Round by round with a minibinder against the GrpE protein homolog from Zoopagomycota

The target is the GrpE protein homolog from Zoopagomycota, possibly one domain of it.

Target sequence: MRAARVLAPATRAYSSEGANEAKDSAKTETPEKSEKDLLAEKDKQIAELKDQYLRALADTENVRQQMRRQVEETSQFAIRKFAKDLLDTVDVLGMALQSVPKAKLEAEDACPTLKSLHVGVSMTEAELLKALKRHGVEPFDALNQPFDPNMHQAMFQAPVPGKEPGTVFQVEKRGFTIKERVLRPAQVGVVKSN

Starting binder sequence, the first template: MSRRRYRVEISISAPMTERQARELVDAIERDGGARVTSVRRAGDDDDDDARYVIVAEQDDDTDRPAEVAEAWLAERFGGQRFSLYAQKKEIAD

Here is the predicted structure of the unmutated complex.
């Protein structure tokens, strides 16, 4: 047992009054009513510990709520930025589809390989848009709408006969929303104001 | 004797900070002959592309506020992409 670092679990109860023993007997002794005074002191200690415990529970809950909010904000930011980056791919797919004139696709002697490739690219765009939609990312229509600086970015202006100034007459890049917030504005041409 | 007043709304997309937006407002008021009544950022605060809407009032039927803004942007962002669209409306008192 010697030179040993033996840890023994010890529980014990003792009823002796005035037994000021080493572990926790820093308190000053009181007269003949030391048992009642010790009980009152222990009751005060219990109340203090209970108060500390309740405060610690409240602090823990506050930290949990703060962390939950921080995780949600981080997740929302990551999803928006990633989805915004994917919109460039959507744009390129659209450009690829537009690079083939409809006449070449609809001609009687149209190349079957070209038609099949065009269908495949079209389906790829559609599947990408569906995936974006599952996460709340949707395009919006800007053509022929009044210019709205919240939704549209004016890339150029031109006079357009027969259209009211401030109307979007051309869409260069589609705008997208994520859960009804603008993810990317539509890049548009606007009828010149005079 | 002129009672004609104009409201101009200048919509800007440029990689400018909020401080630069205030500097632009100062340039419009100093050189554009207009009083800026509001400035707001359009879109989300965490977007990389800043879009600003500047509203100003002027007594003259000129495009000077928009011309000042365009020159200011070209001087500072000419090597980058920026855009500007202005609408001017006569206002009644």
């Amino acid at each position: 047992m010697r030179a040993a670092r033996v840890l023994a679990p010890a529980t014990r109860a003792y009823s002796s009054e005035g037994a000021n023993e080493a572990k926790d007997s820093a308190k000053t002794e009181t007269p003949e009513k030391s048992e009642k005074d010790l009980l009152a002191e222990k009751d005060k200690q219990i109340a203090e510990l209970k108060d500390q415990y309740l405060r610690a529970l409240a602090d823990t809950e506050n930290v949990r709520q703060q962390m939950r909010r921080q995780v949600e904000e981080t997740s929302q930011f990551a999803i928006r930025k990633f989805a915004k980056d994917l919109l460039d791919t959507v744009d390129v797919l659209g450009m690829a589809l537009q690079s083939v004139p409809k006449a070449k696709l609809e001609a009687e002697d149209a190349c079957p390989t070209l038609k099949s490739l065009h269908v495949g690219v079209s389906m790829t765009e559609a599947e990408l848009l569906k995936a974006l939609k599952r996460h709340g990312v949707e395009p919006f229509d800007a053509l022929n709408q009044p210019f709205d600086p919240n939704m549209h970015q004016a890339m150029f202006q031109a006079p357009v006969p027969g259209k009211e100034p401030g109307t979007v007459f051309q869409v260069e890049k589609r705008g997208f929303t994520i859960k009804e917030r603008v993810l990317r504005p539509a890049q548009v041409g606007v009828v010149k104001s005079n | 004797m002129s009672r004609r007043r104009y409201r101009v709304e200048i919509s800007i997309s440029a990689p400018m900070t909020e401080r630069q937006a205030r500097e632009l407002v100062d340039a419009i008021e100093r050189d554009g002959g207009a009083r800026v009544t509001s400035v707001r950022r359009a879109g989300d605060d965490d977007d990389d592309d800043a879009r600003y809407v500047i509203v100003a009032e002027q007594d003259d039927d000129t495009d000077r506020p928009a011309e000042v803004a365009e020159a200011w942007l070209a001087e500072r962002f000419g090597g980058q992409r920026f855009s500007l669209y202005a609408q001017k409306k006569e206002i009644a008192d």

No laboratory affinity measurements support anything said here about binding; the structures and the outcomes alike are computed predictions.

What happens in the first round, when p.Arg40Leu/p.Leu84Glu is made in the binder? Arg40, on the second strand, hydrogen-bonds to the target's Asn150. Leu84, on the fourth strand, uses its backbone to hydrogen-bond to the target's Gln157. The pair is predicted to be strongly deleterious, so the template stays as it is. The model settles on no reliable placement for this variant, which leaves its new contacts unknown. One likely factor is that leucine's side chain cannot hydrogen-bond, so Arg40's link to Asn150 would go.

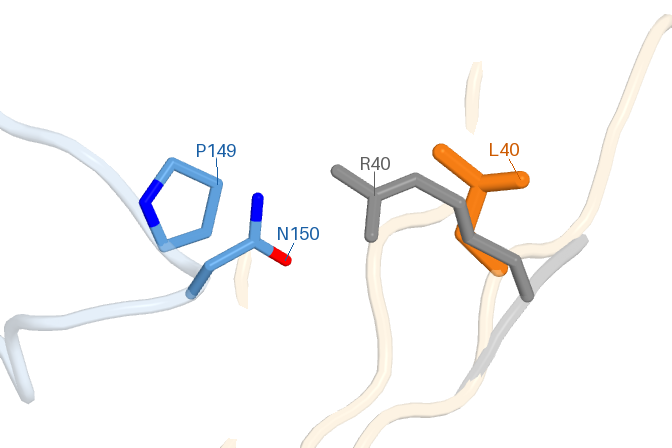
Close-up of p.Arg40Leu, with the old side chain in gray, the new one in orange and the target's Pro149 and Asn150 in blue, the variant being laid onto the template's pose. The close-ups each come from a single predicted structure, whose polar contacts are dashed; only those that persist from model to model count as bonds in the text.

What if the next round makes four replacements, p.Glu9Gln/p.Ile10Met/p.Ser11Ala/p.Arg81Phe? Glu9 and Ile10, on the first strand, have no lasting contact with the target. Their neighbor Ser11 sits against the target's Phe147, and Arg81, in a loop, lies against its Met155. The set is predicted to be beneficial and becomes the new template. Ala11 still rests on Phe147, Gln9 just grazes Pro149, and the binder's Tyr85 now also touches Ser193. Met10 and Phe81 make no steady contact. Small, nonpolar alanine may suit the aromatic Phe147 better than serine does, but the four changes cannot be separated.

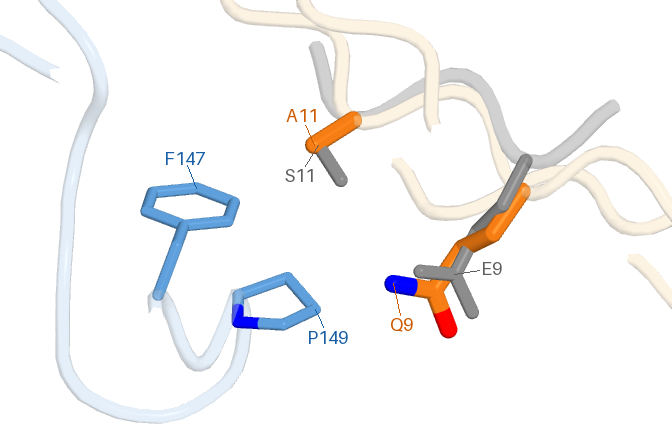
Close-up of p.Ser11Ala and p.Glu9Gln beside the target's Phe147 and Pro149.

Can the new template take p.Asp46Thr/p.Asp49Leu/p.Asp63Pro/p.Tyr85Lys? The first three positions are in loops: Asp46 forms a salt bridge with the target's Arg80, Asp49 has no steady contact, and Asp63 only brushes Asn194. Tyr85, on the fourth strand, lies against Phe147, Ala154, Gln157, Val190 and Ser193, and its side chain hydrogen-bonds to the backbone of Gly166 and Val191. Predicted binding is far weaker, and the template is kept. The variant's pose is too uncertain to read. Lysine has no aromatic ring, which probably costs much of Tyr85's contact, though three other changes came with it.

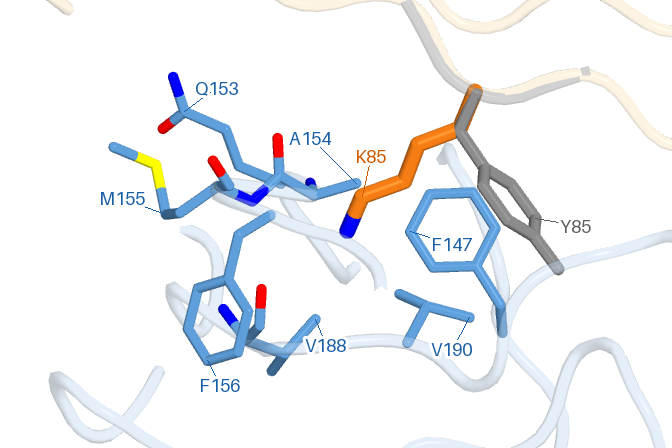
Close-up of p.Tyr85Lys, laid onto the template's pose, near target residues including Phe147, Ala154, Met155 and Val190.

How does p.Arg40Glu/p.Asp44Gln/p.Leu84Phe fare? Arg40 still holds Asn150, the loop residue Asp44 packs against Arg80 and forms a salt bridge with it, and Leu84 keeps its backbone bond to Gln157. The variant comes out far behind in the prediction, and the template does not change. Phe84 retains the backbone bond, but Glu40 loses steady contact and Gln44 only skims the target's Arg80 and Arg181. The whole pose shifts, and Arg51 and Tyr85 each lose contacts. Uncharged glutamine cannot form a salt bridge, a likely part of the cost.

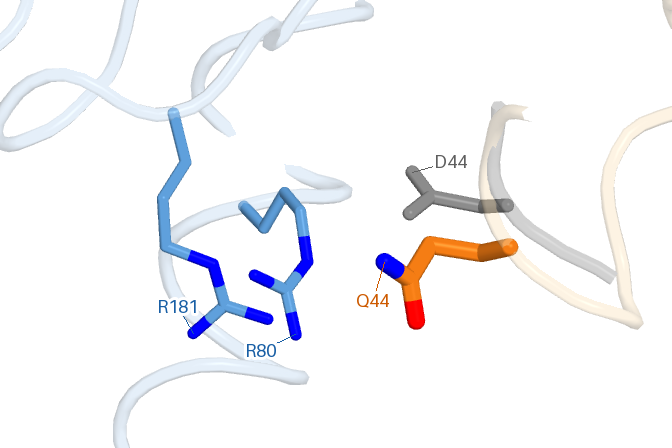
Close-up of p.Asp44Gln beside the target's Arg80 and Arg181.

What do two leucines do in p.Ser13Leu/p.Arg51Leu? Ser13, on the first strand, touches the target's Gln153 and hydrogen-bonds to it. Arg51, on the third, lies over Gln153 and Pro185, while its side chain hydrogen-bonds to the backbone of Pro149 and Asn150. The pair is predicted to be severely deleterious, and the template stands. No trustworthy pose emerges. Since leucine's side chain cannot hydrogen-bond, both positions probably lose their polar links, and the round cannot say which loss matters more.

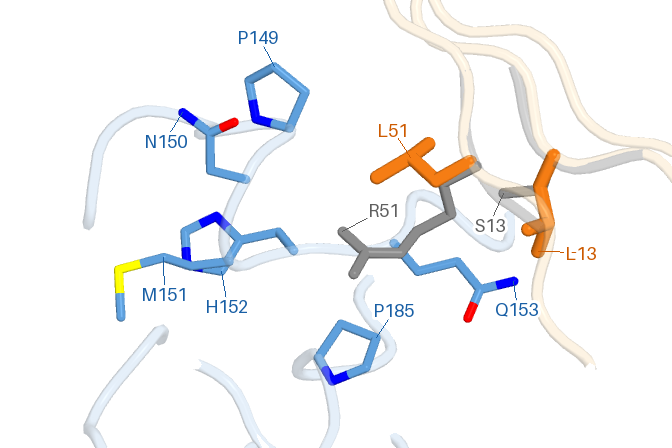
Close-up of p.Arg51Leu and p.Ser13Leu, laid onto the template's pose, near target residues including Pro149, Asn150, Gln153 and Pro185.

Does p.Asp44Ser/p.Lys88Glu change the picture? Asp44 packs on the target's Arg80 and pairs with its charge, while Lys88, on the fourth strand, merely grazes Ser193. Predicted binding is much weaker, and the template is retained. The modelled placement is again unreliable. Serine is neutral, so the attraction between Asp44 and Arg80 is probably lost; whether Glu88 adds to the harm is unresolved.

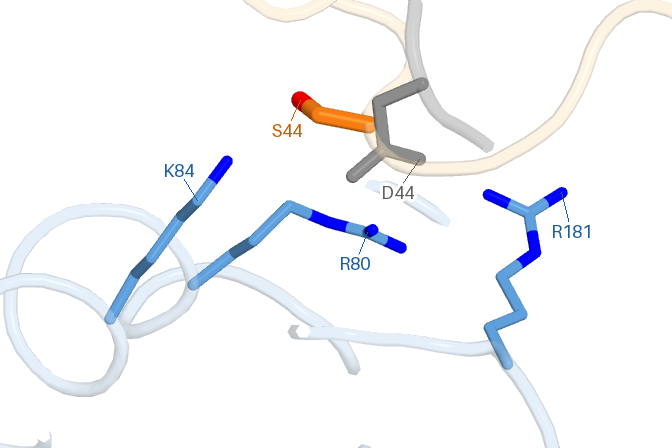
Close-up of p.Asp44Ser near the target's Arg80, Lys84 and Arg181.

What can two glycines do away from the target, in p.Ala50Gly/p.Asp60Gly? Both positions are in loops, and neither residue has a steady contact. The round comes out ahead in the prediction, and both glycines enter the template. They still touch nothing on the target. Elsewhere, Asp44 no longer packs on Arg80 and Tyr85 no longer packs on Ser193, so the contacts do not explain the gain.

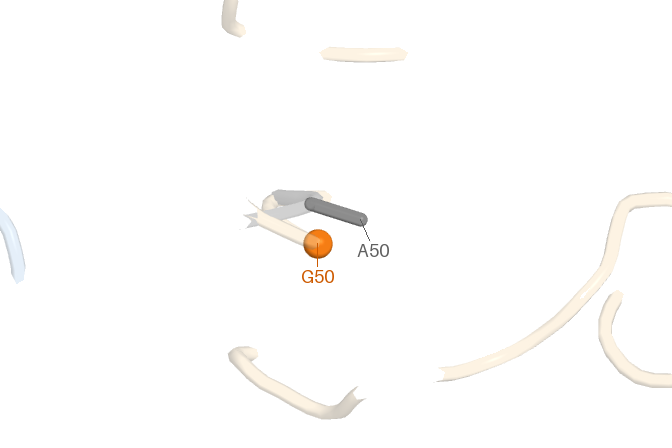
Close-up of p.Ala50Gly, where no target residue is close enough to be drawn.

How does this template respond to p.Gln9Met/p.Ser13Leu/p.Arg40Val/p.Asp46Gln? Gln9 now rests on the target's Pro149, Ser13 hydrogen-bonds to Gln153, and Arg40 does so to Asn150. Asp46 lies against Phe77 and forms a salt bridge with Arg80. The set is predicted to be highly deleterious and is not carried forward. Its pose cannot be trusted. Gln46 has no charge to offer Arg80, a plausible contributor among four changes that cannot be told apart.

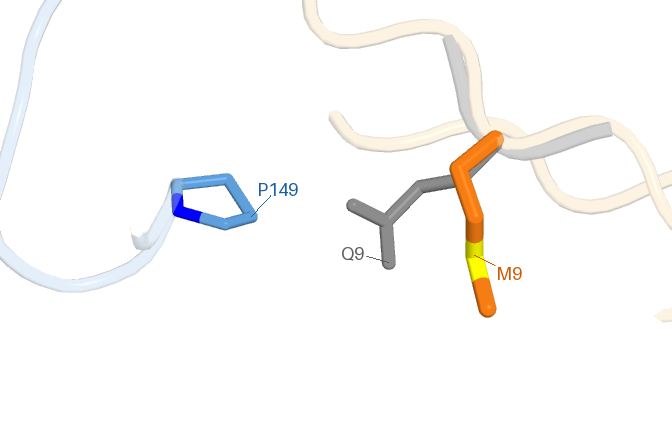
Close-up of p.Gln9Met, laid onto the template's pose, beside the target's Pro149.

What about p.Arg40Thr/p.Asp47Met? Arg40 supplies the hydrogen bond to Asn150, and Asp47, in a loop, forms a salt bridge with the target's Lys84. The pair lands far behind in the prediction, so the template remains. Thr40 has no steady contact. Met47 packs on Arg80 and Lys84 and gains a backbone hydrogen bond to Lys84, yet this does not rescue the design. Methionine is uncharged and cannot replace the salt bridge, which may be part of the reason.

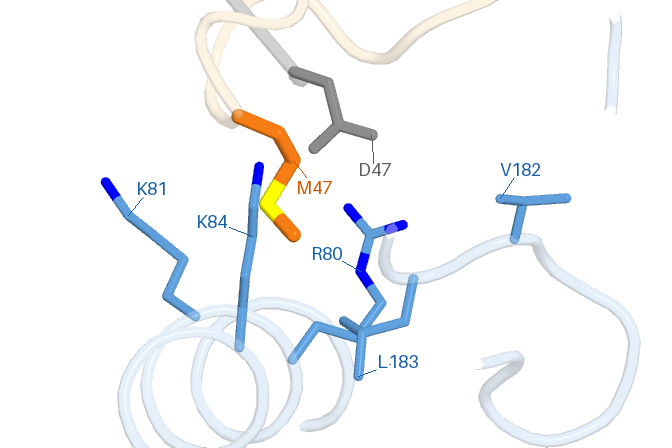
Close-up of p.Asp47Met near target residues including Arg80, Lys81 and Lys84.

Does it help to keep a positive charge at position 51, in p.Ser13Glu/p.Asp49Ala/p.Arg51Lys/p.Tyr85Met? Ser13 bonds to Gln153, and Asp49 lightly touches Pro185. Arg51 packs on Gln153 and Pro185 and hydrogen-bonds to the backbone of Pro149. Tyr85 covers Phe147, Gln157 and Val190 and bonds to the backbone of Gly166 and Val191. Predicted binding is far weaker, and the template holds. No dependable pose is available. Methionine has bulk but no hydroxyl, so Tyr85's hydrogen bonds are probably lost; the other three changes may matter too.

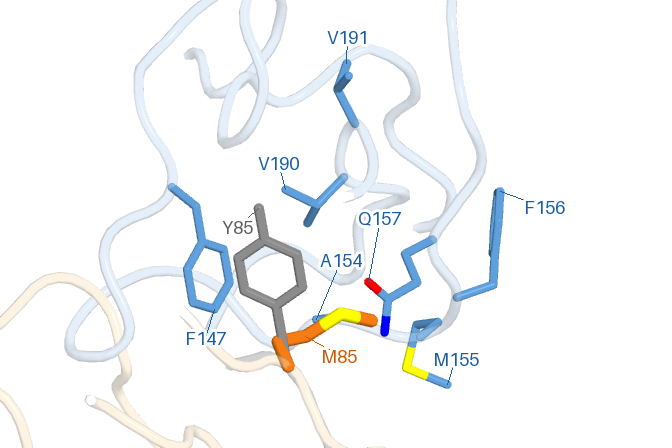
Close-up of p.Tyr85Met, laid onto the template's pose, near target residues including Phe147, Gln157, Val190 and Val191.

What follows from p.Gln9Leu/p.Ser13Arg/p.Arg51Val/p.Phe81Tyr? Gln9 rests on Pro149, Ser13 bonds to Gln153, and Arg51 makes the contacts just described. Phe81 now lies against the target's Met155. The combination is predicted to be strongly deleterious, and the template is unchanged. The model gives no clear view of the new contacts. Valine's side chain cannot hydrogen-bond, so Arg51's hold on the Pro149 backbone probably disappears, but the blame cannot be assigned to one position.

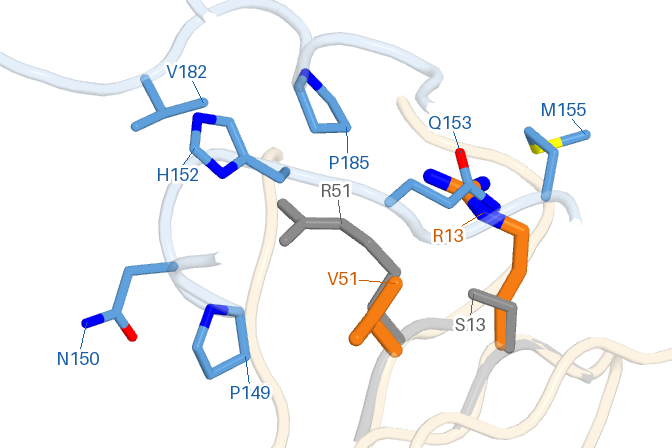
Close-up of p.Arg51Val and p.Ser13Arg, laid onto the template's pose, near target residues including Pro149, Gln153 and Pro185.

Can histidine serve at position 40, in p.Ala11Ile/p.Arg40His/p.Tyr85Ser? Ala11 sits on Phe147, Arg40 hydrogen-bonds to Asn150, and Tyr85 makes its broad set of contacts. The variant falls far behind in the prediction and is set aside. Its placement is not reliable enough to interpret. Serine is small and has no ring, so much of Tyr85's contact surface is probably lost. Histidine itself gets no separate test here.

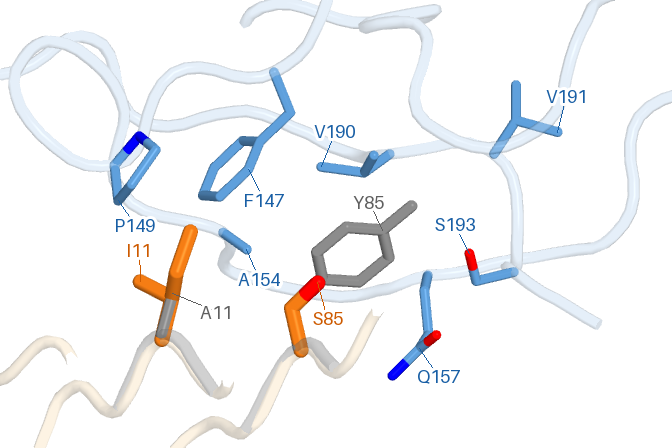
Close-up of p.Tyr85Ser and p.Ala11Ile, laid onto the template's pose, near target residues including Phe147, Gln157 and Val190.

Are gentler replacements tolerated at two polar positions, in p.Ser13Ala/p.Arg51Gln? Ser13 provides the bond to Gln153; Arg51 packs on Gln153 and Pro185 and bonds to the Pro149 backbone. The pair is predicted to be deleterious, though less drastically than the leucine pair at these positions, and the template stays. Ala13 still touches Gln153 but cannot hydrogen-bond through its side chain, a likely cost. Gln51 bonds to the backbone of Pro149 and His152 but loses the packing. Nearby, Asp47 packs on Lys84 and Asp49 gains a salt bridge with it, while Asp46 loses its own with Arg80.

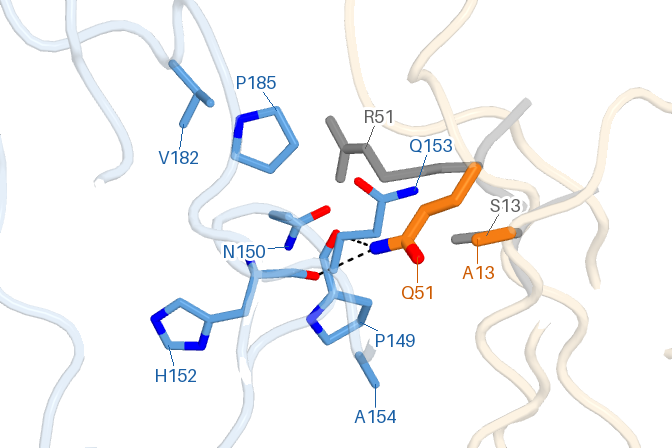
Close-up of p.Arg51Gln and p.Ser13Ala near target residues including Pro149, His152, Gln153 and Pro185.

What does p.Ala42Leu/p.Leu84Val/p.Ala86Arg bring? Ala42, on the second strand, barely reaches the target's Pro149 and Asn150. Leu84 has its backbone bond to Gln157, and Ala86, also on the fourth strand, only grazes Ser193. The trio is predicted to be beneficial and becomes the template. Leu42 packs on Pro149, Val84 keeps the backbone bond, and Arg86's side chain hydrogen-bonds to the backbone of Asn194. Tyr85 again touches Ser193. Leucine's larger nonpolar surface may help against Pro149, but the gain belongs to the trio as tested.

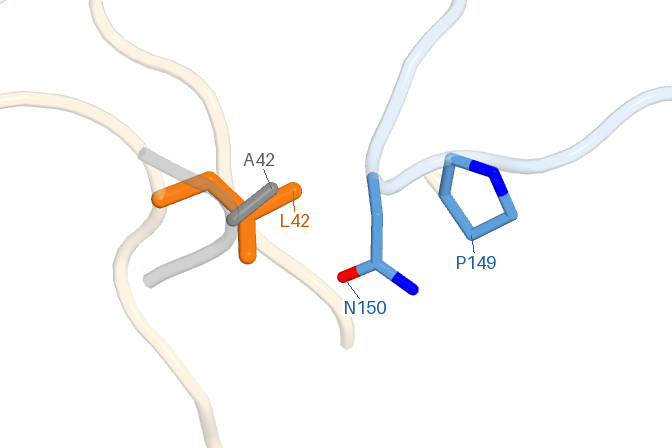
Close-up of p.Ala42Leu beside the target's Pro149 and Asn150.

Does moving an aromatic ring work, in p.Val53Tyr/p.Tyr85Thr? Val53, on the third strand, packs on Pro149. Tyr85 touches Phe147, Ala154, Gln157, Val190 and Ser193 and bonds to the backbone of Gly166 and Val191. Predicted binding is far weaker, and the template is kept. Tyr53 still packs on Pro149. Thr85 keeps Phe147, Ala154 and Gln157 but loses the other contacts, both hydrogen bonds included. Threonine is probably too small to span what tyrosine covers.

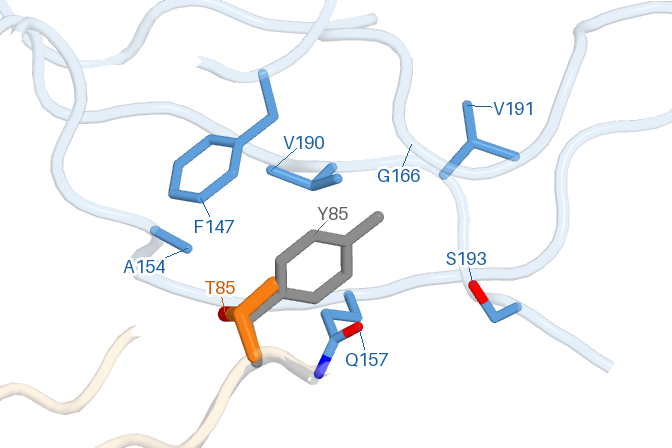
Close-up of p.Tyr85Thr near target residues including Phe147, Gln157, Gly166, Val190 and Val191.

Can a new charge at position 81 pay its way, in p.Asp31Ser/p.Phe81Arg/p.Arg86Trp/p.Lys89Arg? Asp31, on the first helix, and Lys89, on the fourth strand, have no steady contact. Phe81 packs on Met155, and Arg86 bonds to the Asn194 backbone. The set is predicted to be markedly deleterious, and the template does not move. Arg81 still covers Met155 and adds a salt bridge with the target's Glu172; Ser13 and Ser83 gain packing too. But Trp86 only grazes Gln157, and Tyr85 loses both hydrogen bonds and its touch on Ser193. Those losses probably outweigh the new charge pair, although the contacts do not show which change causes them.

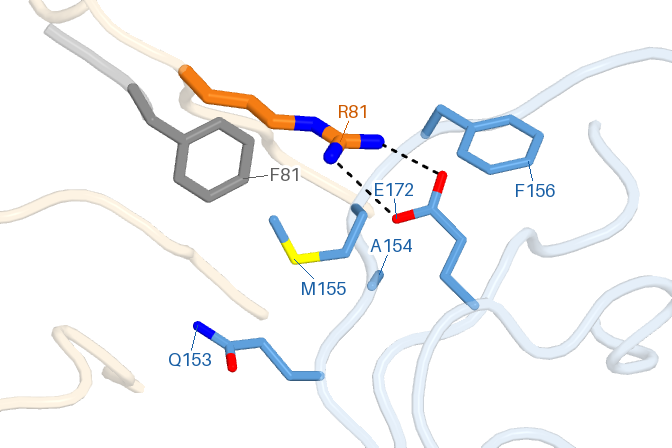
Close-up of p.Phe81Arg near target residues including Met155 and Glu172.

And what of p.Ala11Met/p.Ser83Gly? Ala11 rests on Phe147, and Ser83, on the fourth strand, uses its side chain to hydrogen-bond to the backbone of Ala154. The pair comes out far behind in the prediction, leaving the template in place. No confident view of the variant exists. Glycine has no side chain, so Ser83's bond is probably lost, while the larger Met11 may also contribute.

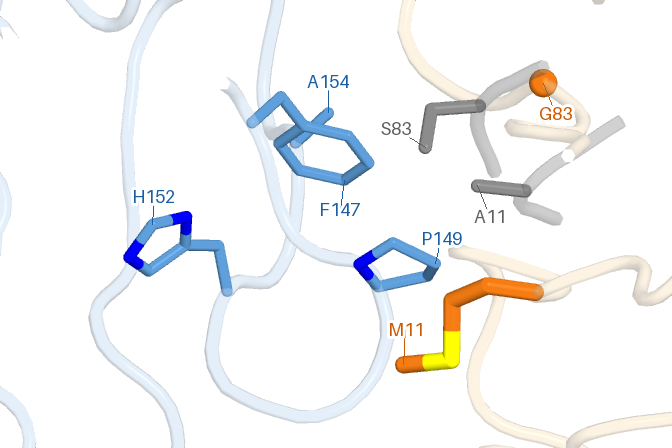
Close-up of p.Ala11Met and p.Ser83Gly near target residues including Phe147, Pro149 and Ala154.

The overall best is therefore the template formed when Leu42, Val84 and Arg86 joined the earlier changes. Its predicted binding is far stronger than that of the starting design.

Final binder sequence: MSRRRYRVQMAISAPMTERQARELVDAIERDGGARVTSVRRLGDDDDDDGRYVIVAEQDGDTDRPAEVAEAWLAERFGGQFFSVYRQKKEIAD

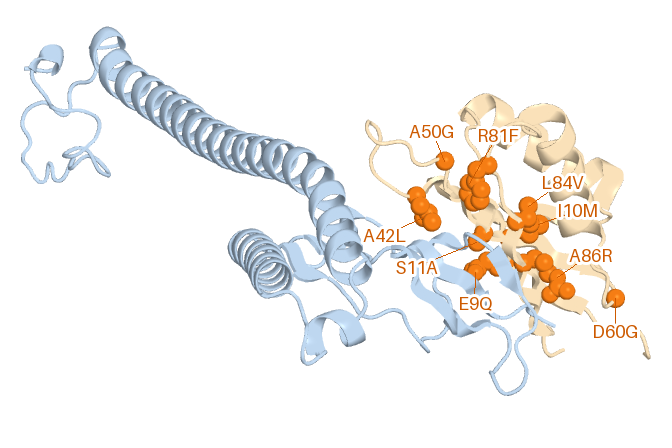
The whole final complex, with the target in pale blue, the binder in pale orange and the side chains that differ from the start as orange spheres.

What does this target want from a binder? The predictions favor a large aromatic residue with a hydroxyl at position 85: Tyr85 spans Phe147, Gln157 and Val190 and bonds to the target's backbone, and every set replacing it with lysine, methionine, serine or threonine does far worse. They also favor arginine at 40 and 51 and serine at 13, facing Asn150, the Pro149 stretch and Gln153. All replacements tried there sit in losing sets, but never alone, so each position's own share is unknown.

Acidic residues at 44, 46 and 47 suit the target's basic Arg80 and Lys84, and the neutral replacements tried all appear in losing sets. Against Phe147, small Ala11 is favored over isoleucine or methionine. Against Pro149, Val53 and Leu42 offer nonpolar contact. Ser83 and Arg86 reach the target's backbone through their side chains, and position 84 does so through its own backbone, which valine preserves. Phe81 covers Met155, and an arginine there does not pay off even with an added salt bridge, at least in the company it was tested in.

The patterns to avoid are greasy replacements for the polar residues at 13, 40 and 51, loss of negative charge facing Arg80 and Lys84, and anything that shrinks or removes the ring at 85. The glycines at 50 and 60 are a reminder that a predicted gain can come without any visible new contact.